# Editing an antibody against the RNA chaperone Hfq

Our target is the RNA chaperone Hfq from a Deltaproteobacteria bacterium: MERAKINVQDQVLNVSRKERVLVEIQLMGGEKIRGHIQSFDEYCIWLKQEDGKETMVYKHALISLTPQTPILLSKKELSKEGQ

Our starting binder is an antibody Fv: VH: DVQLQESGPSLVKPSQTLSLTCSVTGDTDDLGPVSWIRKFPGNRLEYMGFVNRSGGAYYNPSLKSRISITRDTSKNQYYLDLNSVTTEDTATYYCANSDLEYWGQGTLVTVSA VL: DIVLTQSPATLSVTPGNSVSLSCRASQSVSSSLHWYQQKSHESPRLLIKYASTLASGIPSRFSGSGSGTDFTLSINSVETEDFGMYFCQQSHKEPWTFGGGTKLEIK

The two are predicted to dock like this:
């Protein structure tokens, strides 16, 4: 019983979290912050910055999220579930 | 569940490169980054770094000029290279999953002339 | 680096009694503090994650508490299989660090 569908936003967030990828977030005001994704839900990303400070970032207030190292969006997960 | 196992030489001479392999079996889709940790004589543990599935790595600054952590995606193997070793690098070396929940059995590496 | 100081270094206890082990961080680690057991010739075993959450398969006689800088691992009614080394570990700030350990031994 498989009803998962691909959501690029969720895939990027989840892979970046699981793989401990440093991300850079650009906010609508032009500010950039860097950190590791701790968790996220429909509205928010909980980010731990490199100095240990934790920040809630509202998804609707960000322009971009850039992994600082390559990520692999899960073809294995899709193949496993799609087969 | 995932199983990890370290392998490599048990004796390395000073100034050489220590090279270890972590072989992973089981459910690798939830493995996350693979970490290396070492335990010195006297029970001091040191987190050495990790490598993730895409090859991105983090190294403890205390080691960063000497350490390399890599992976072979086709073999589910993860590698630790530590260059220019001294007797102070004598330790038991472990690999572990992302949350340090699953650990290998550890391999003792002695650095001696 | 965040230094984790564990006390006491050695704790002698008669089976059946309860004990508490301390871990103090040099700066706040929020709740990102984890506890491990390591017996002779074995790999570390995760006991408590995020200060107070019992890891899968760990007996309920183990519990953890604290946040910020002061953390406690408690073992209610120590059993003979509990003897060994106990380490705390923080994942708040890189590099991740471990405490120096507490040896729990039979009295």
């Amino acid at each position: 019983m498989e009803r998962a569908k691909i959501n690029v936003q969720d895939q990027v967030l989840n892979v970046s979290r699981k793989e401990r990828v440093l991300v850079e977030i650009q906010l609508m005001g032009g500010e950039k912050i860097r950190g590791h994704i701790q968790s996220f839900d429909e509205y928010c990303i909980w980010l731990k910055q490199e100095d240990g400070k934790e920040t809630m970032v509202y998804k609707h207030a960000l322009i971009s999220l850039t992994p600082q190292t390559p990520i692999l969006l899960s073809k294995k997960e899709l193949s496993k579930e799609g087969q | 569940d995932v199983q990890l196992q370290e392998s490599g030489p048990s004796l390395v001479k000073p100034s050489q490169t220590l090279s270890l392999t972590c072989s992973v079996t089981g459910d690798t889709d939830d493995l996350g980054p693979v970490s290396w940790i070492r335990k010195f004589p006297g029970n001091r543990l040191e987190y050495m770094g990790f490598v993730n599935r895409s090859g991105g790595a983090y190294y403890n600054p205390s080691l960063k000029s000497r350490i390399s952590i890599t992976r072979d995606t086709s073999k589910n193997q993860y590698y630790l290279d530590l260059n220019s070793v001294t007797t102070e690098d004598t330790a038991t070396y472990y690999c572990a999953n992302s949350d340090l929940e699953y650990w290998g059995q550890g391999t003792l590496v002695t650095v001696s002339a | 680096d965040i230094v984790l100081t564990q006390s006491p270094a050695t704790l002698s206890v008669t089976p059946g009694n309860s004990v508490s082990l301390s871990c103090r961080a040099s700066q706040s680690v929020s709740s990102s503090l984890h506890w491990y057991q390591q017996k002779s010739h074995e790999s570390p075993r995760l006991l408590i994650k995020y200060a107070s959450t019992l890891a899968s398969g760990i007996p309920s006689r183990f519990s953890g508490s604290g946040s910020g800088t002061d953390f406690t691992l408690s073992i209610n009614s120590v059993e003979t299989e509990d003897f060994g080394m106990y380490f705390c570990q923080q994942s708040h700030k890189e590099p991740w660090t471990f405490g120096g350990g507490t040896k729990l031994e039979i009295k």

Let's begin with the site. Hfq presents K18 and E19 on a helix, followed by R20 and V21 in a loop. The site also takes in strand residues, including Q38, K48, G52 and E54, and a loop stretch from T69 to L72. The antibody's heavy chain meets K18, E19, P70 and L72, its light chain meets K48, D51 and G52, and both reach R20.

Antibody residues are always labelled heavy or light, and unlabelled ones belong to Hfq. Numbering runs sequentially along each chain. Every structure and binding effect here is inferred by computation, and none has been observed experimentally. Each round edits the best design so far, the current lead, and is judged against it.

## Round 1: heavy G32K

We start with heavy G32K, in CDR-H1, where the glycine only grazes K18 and E19. The result is a large predicted loss. The variant has no reliable pose, so we can only infer that a long, positive side chain fits poorly beside K18, or that the loop needs glycine's flexibility.

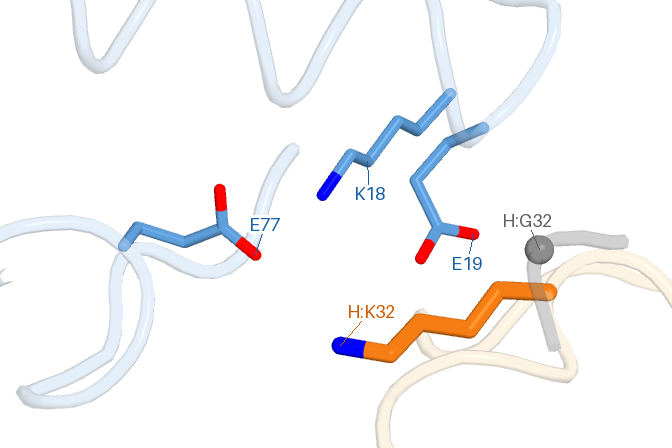
Heavy G32K near K18, E19 and E77, with the old residue in gray, the new one in orange and the target's residues in blue. These views use one predicted model apiece and draw its polar contacts as dashes; only those that persist from model to model count as bonds in the text.

## Round 2: heavy D29Y + heavy S54W

Heavy D29 brushes K18 and K76, while heavy S54, in CDR-H2, hydrogen-bonds to the P70 backbone and rests against L72. Making them tyrosine and tryptophan leaves predicted binding about level, and we keep the starting design. Heavy Y29 bonds to K18 through its backbone, and heavy W54 spreads over V15, E19, V21, I71 and L72. Perhaps the lost P70 bond offsets that extra packing.

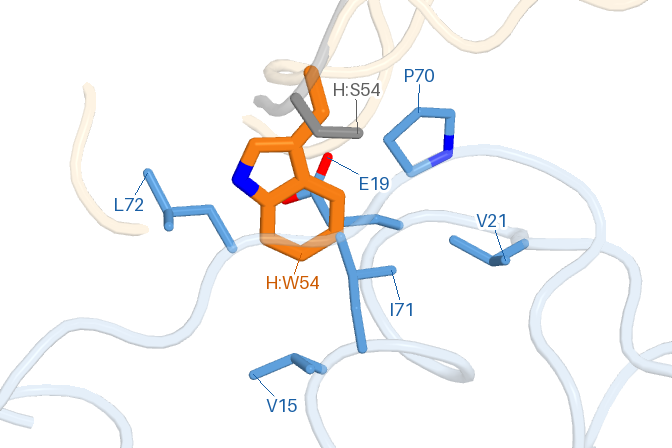
Heavy S54W with V15, E19, V21 and P70 to L72.

## Round 3: heavy N52E + light E94K

Now we change charges. Heavy N52 lies against E19 and bonds to its backbone, and light E94 forms a salt bridge with R20. The pair is predicted to diminish binding sharply, and no dependable pose emerges. Repulsion is plausible at either position, since we have placed glutamate beside E19 and lysine beside R20.

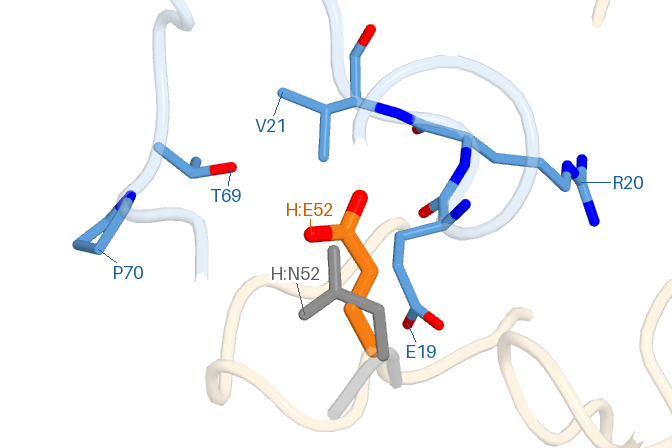
Heavy N52E, overlaid on the earlier pose, near E19, R20 and T69.

## Round 4: light E94Y

What if R20's salt-bridge partner in CDR-L3 becomes tyrosine, with nothing else changed? The variant underperforms in silico and cannot be placed with confidence. Tyrosine can hydrogen-bond but carries no charge, which suggests that R20 favors a carboxylate here.

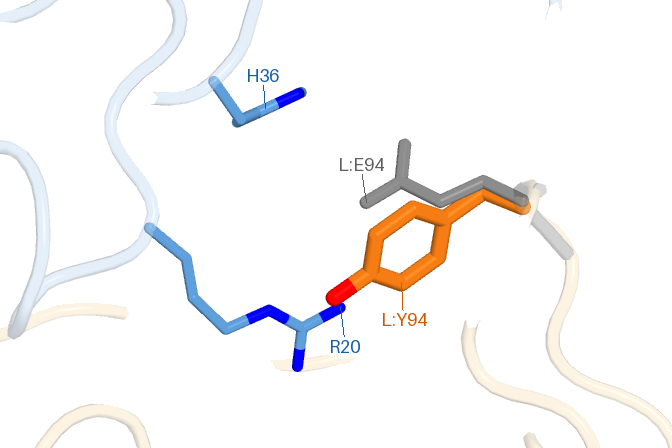
Light E94Y, overlaid on the earlier pose, with R20 and H36.

## Round 5: heavy P33A

Back in CDR-H1, alanine replaces a proline that sits against E19 and R20. This is a predicted gain, and heavy P33A enters the current lead.

The alanine still touches E19 and makes a backbone-to-backbone hydrogen bond with K18. Proline has no amide hydrogen and restricts the backbone, so replacing it plausibly permits this bond. Elsewhere, heavy S98 meets K18 and heavy D99 forms a salt bridge with R17, while heavy S54 lets go of L72 and light H92 of G52.

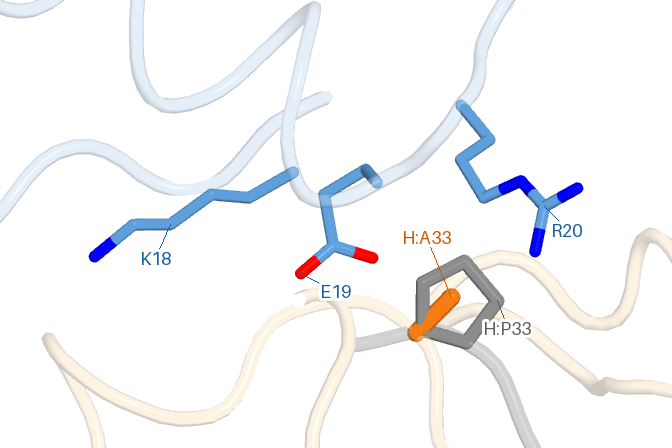
Heavy P33A beside K18, E19 and R20.

## Round 6: heavy A33S + light S91T

Next we add a hydroxyl to that alanine, beside K18 and E19, and a methyl to light S91, which in this lead just skims Q38. The variant underperforms badly in silico, with no trustworthy pose. Either addition might crowd its surroundings, but we cannot separate their effects.

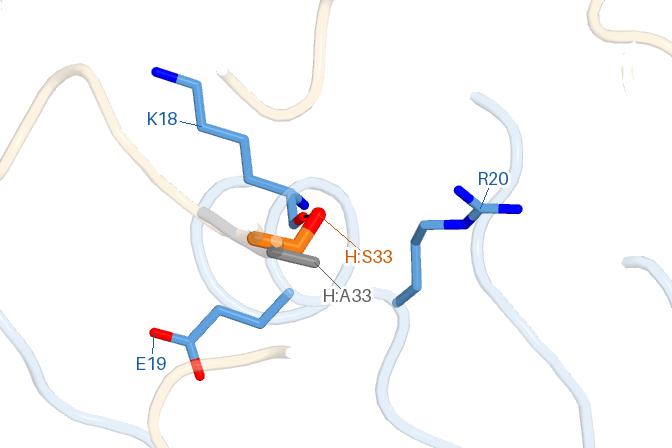
Heavy A33S beside K18, E19 and R20.

## Round 7: heavy F50W + light W96E

Heavy F50 and light W96 both lay aromatic rings against R20. We enlarge one and turn the other into an acid, and get a large predicted loss. The pose is uncertain, but rings pair well with arginine's flat, positive end, and disturbing that arrangement may cost more than an extra negative charge can repay.

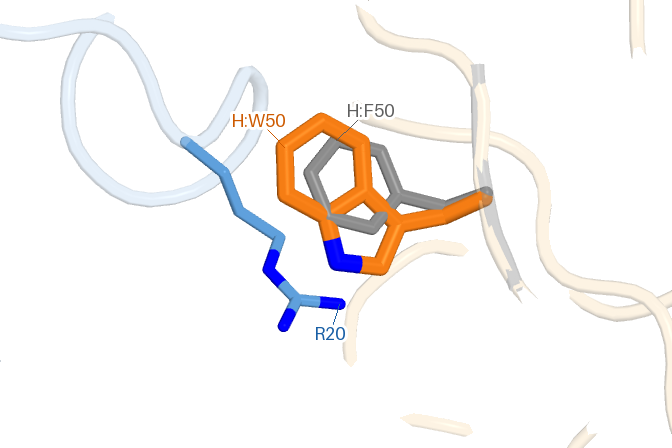
Heavy F50W, overlaid on the earlier pose, with R20.

## Round 8: heavy S35L + light S91G

These serines make only glancing contact, heavy S35 with R20 and light S91 with Q38. Replacing them is predicted to diminish binding. Heavy L35 still hardly reaches R20, and light G91 has no lasting contact with Hfq. The contacts do not explain this loss.

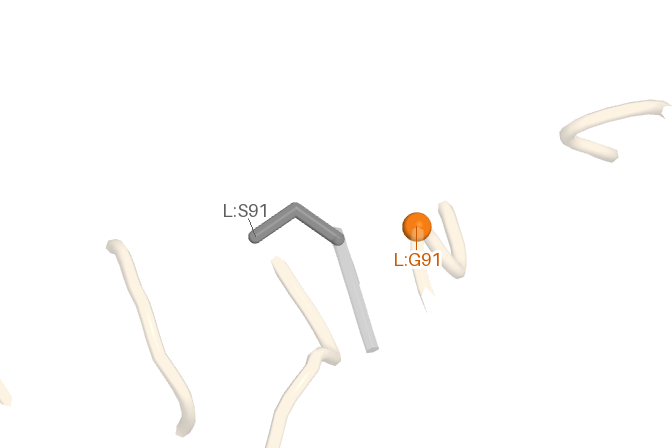
Light S91G, with no target residue near enough to be drawn.

## Round 9: heavy S98Q

Over in CDR-H3, heavy S98 leans on K18. Lengthening it to glutamine brings a large predicted loss. The glutamine still touches K18, so the contacts offer little explanation; possibly there is comfortable room only for a short side chain.

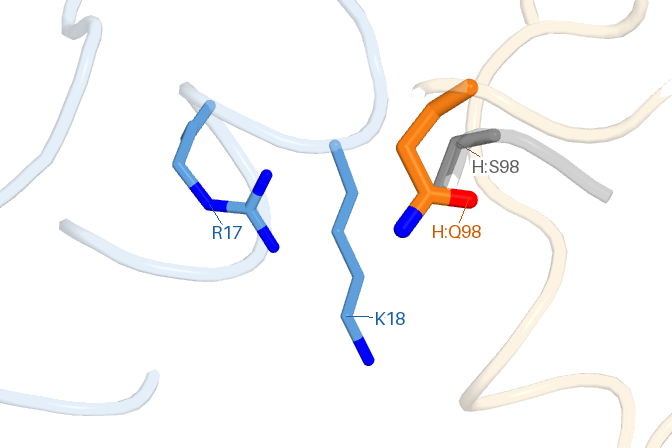
Heavy S98Q with R17 and K18.

## Round 10: heavy F50I + heavy N52R

Both edits fall in CDR-H2, where heavy F50 lies against R20 and heavy N52 bonds to the E19 backbone. Together they are predicted to diminish binding greatly, and the pose is unresolved. Losing the ring could be responsible, as could bringing another arginine close to R20.

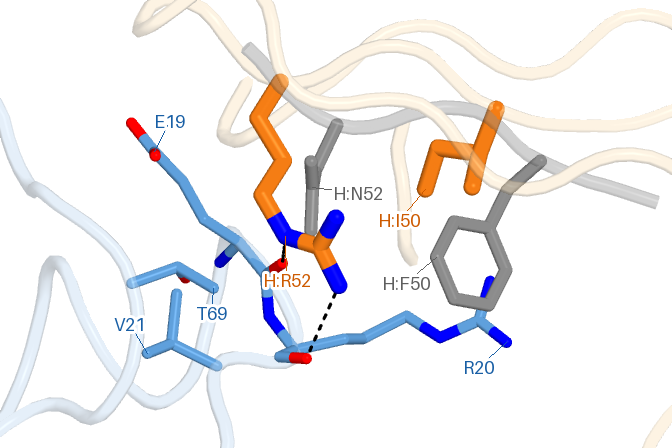
Heavy F50I + heavy N52R near E19, R20, V21 and T69.

## Round 11: heavy L31I + light W96I

Isoleucine replaces both heavy L31, which has no consistent contact with Hfq, and light W96, which flanks R20. We see a predicted loss. Light I96 scarcely reaches R20, and heavy D29 loses its backbone bond to K18, although heavy S98 gains a bond to the K18 backbone. The missing ring is a likely cause, but it is not tested alone.

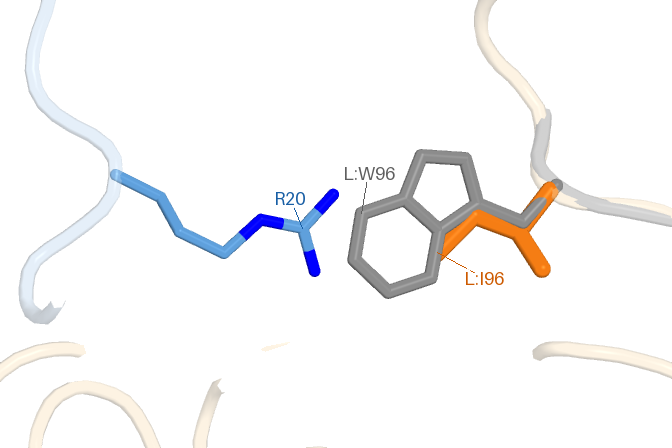
Light W96I beside R20, with the earlier binder overlaid on the new pose.

## Round 12: heavy N52Q + light S32Y

Heavy N52, on the E19 backbone, grows by a methylene, and light S32, with no regular target contact from CDR-L1, becomes tyrosine. The variant outperforms the current lead in silico, so both edits go forward.

Heavy Q52 hydrogen-bonds to the backbones of E19 and R20 and to T69. Light Y32 lies against Q38 and E54 and bonds to W46 and E54. Heavy S54 also settles against P70, and heavy S98 bonds to the K18 backbone. Both new side chains seem to reach partners that the shorter ones miss.

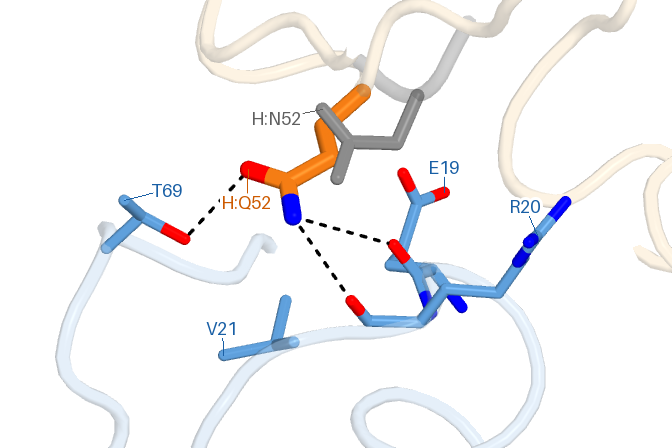
Heavy N52Q with E19, R20, V21 and T69.

## Round 13: light S30N + light H92L

Light S30 hydrogen-bonds to E54, and light H92 uses its backbone to bond to K48. Swapping in asparagine and leucine is predicted to boost binding, and the pair joins the current lead.

Both bonds survive, while light N30 adds a bond to the G52 backbone and light L92 nestles against K48 and G52. Leucine may suit the hydrocarbon stem of that lysine, though neither edit can claim the gain alone. The heavy chain adds contacts with E19 and P70, but gives up the R17 salt bridge and some packing at K18 and L72.

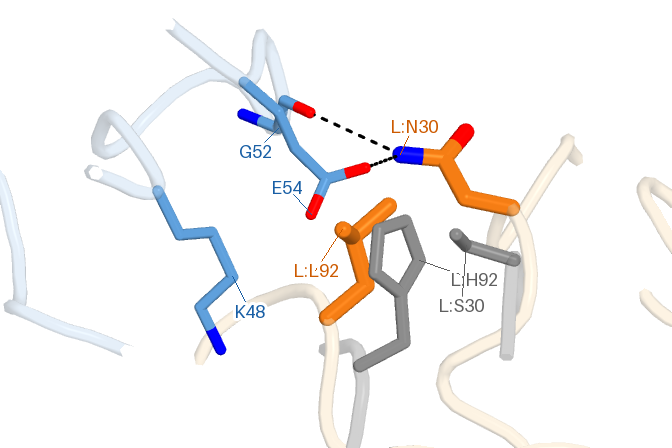
Light S30N + light H92L with K48, G52 and E54.

## Round 14: heavy F50W

We return to the phenylalanine against R20 and try tryptophan by itself. The predicted loss is large. The ring still meets R20, and other heavy residues gain contacts with K18 and R20. However, heavy Q52 loses its packing against E19, light L92 its packing against K48, and light N30 its bond to G52. The bigger ring may nudge both chains out of register.

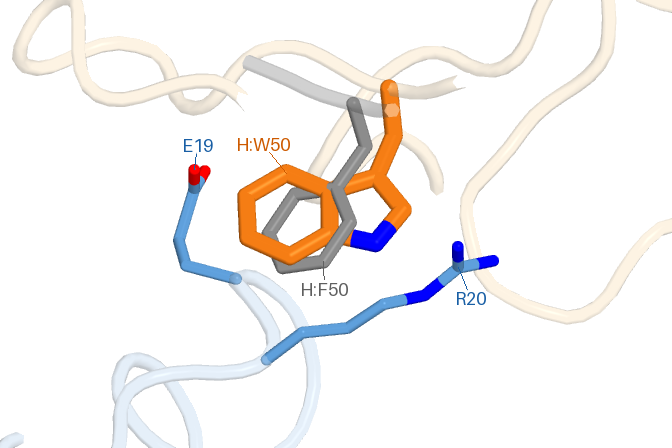
Heavy F50W with E19 and R20.

## Round 15: heavy Q52N

Here we restore asparagine where glutamine links E19, R20 and T69. The reversion underperforms in silico. Heavy N52 holds only E19, and light K93 loses D51, despite heavy-chain contacts gained with R17, K18 and R20. This single edit supports a contribution from glutamine itself, probably through its longer reach.

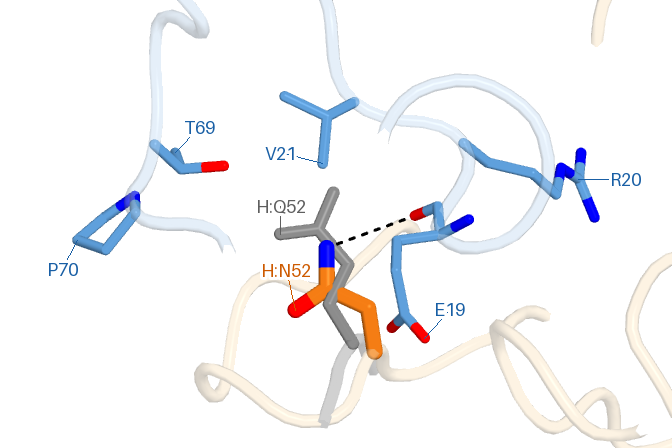
Heavy Q52N near E19, R20, T69 and P70.

## Round 16: light S91D

In the current lead, light S91 bonds to K48 through its backbone. Aspartate here is predicted to diminish binding severely. The antibody adopts a different pose, with light D91 forming salt bridges to R17 and K18. The added charge may favor this other arrangement at the expense of the established interface.

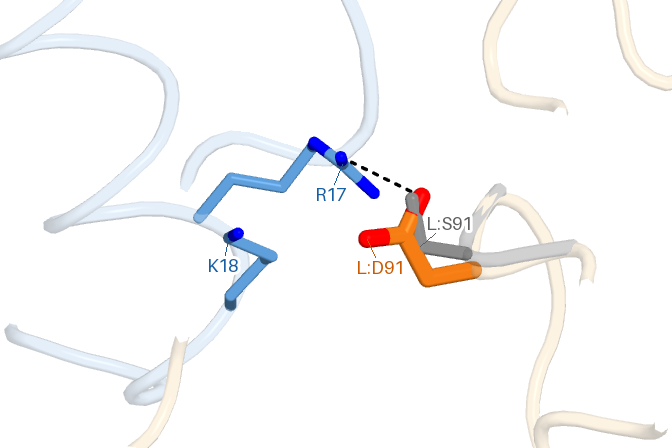
Light S91D near R17 and K18, with the earlier binder overlaid on the new pose.

## Round 17: heavy S98A + light E94S

Heavy S98 bonds to the K18 backbone, and light E94 pairs with R20. Trimming both gives a large predicted loss. The pose changes, leaving heavy A98 faintly touching T69 and light S94 brushing P70. The removed polar groups may help set the orientation, which for the glutamate would agree with round 4.

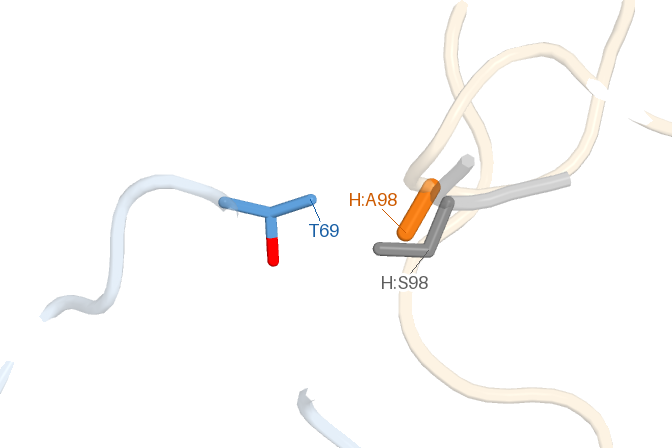
Heavy S98A near T69, with the earlier binder overlaid on the new pose.

## Round 18: heavy F50H + light L92I

Histidine replaces the phenylalanine against R20, and isoleucine replaces the leucine against K48 and G52. In silico it is roughly a tie, so the current lead stands. Heavy H50 both touches and hydrogen-bonds to R20, and heavy Q52 picks up V21. Light I92 keeps only G52, and heavy A33 loses its K18 bond. These changes may cancel out.

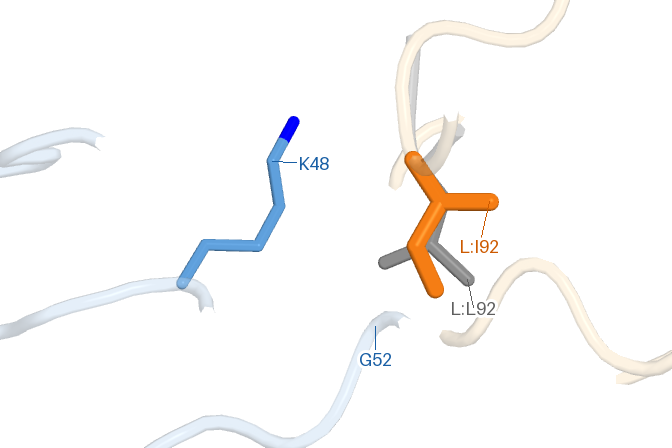
Light L92I with K48 and G52.

## What this target wants

The best design overall comes from round 13 and carries heavy P33A + heavy N52Q + light S30N + light S32Y + light H92L: VH: DVQLQESGPSLVKPSQTLSLTCSVTGDTDDLGAVSWIRKFPGNRLEYMGFVQRSGGAYYNPSLKSRISITRDTSKNQYYLDLNSVTTEDTATYYCANSDLEYWGQGTLVTVSA VL: DIVLTQSPATLSVTPGNSVSLSCRASQSVNSYLHWYQQKSHESPRLLIKYASTLASGIPSRFSGSGSGTDFTLSINSVETEDFGMYFCQQSLKEPWTFGGGTKLEIK

It shows a large predicted gain over the start, and its interface is modelled with confidence.

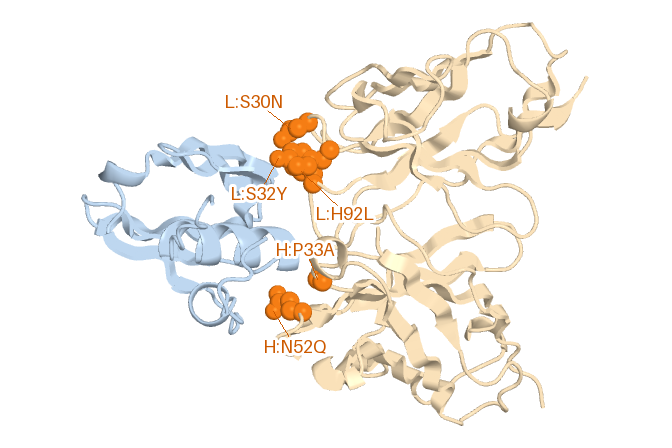
The final complex, with Hfq in pale blue, the antibody in pale orange and side chains that differ from the start as orange spheres.

So what do the predictions favor? First, surround R20, with a negative charge at light E94, rings at heavy F50 and light W96, and hydrogen bonds from heavy S35 and heavy Y47. Histidine appears tolerable at heavy 50, at least alongside light L92I, whereas tryptophan is strongly disfavored.

Second, they favor hydrogen bonds to the target's backbone from K18 to R20, using a small alanine at heavy 33, a serine at heavy 98 and the long, neutral amide of glutamine at heavy 52. Third, they favor covering the strands, with light N30 and light Y32 bonding to E54 and a nonpolar light L92 against K48 and G52, though these edits are only tested in pairs.

Finally, the predictions argue against lysine at heavy 32, aspartate at light 91, glutamine at heavy 98 and removing R20's acidic partner. They favor side chains that reach nearby partners while preserving the pose, and extra contact alone does not guarantee a predicted gain.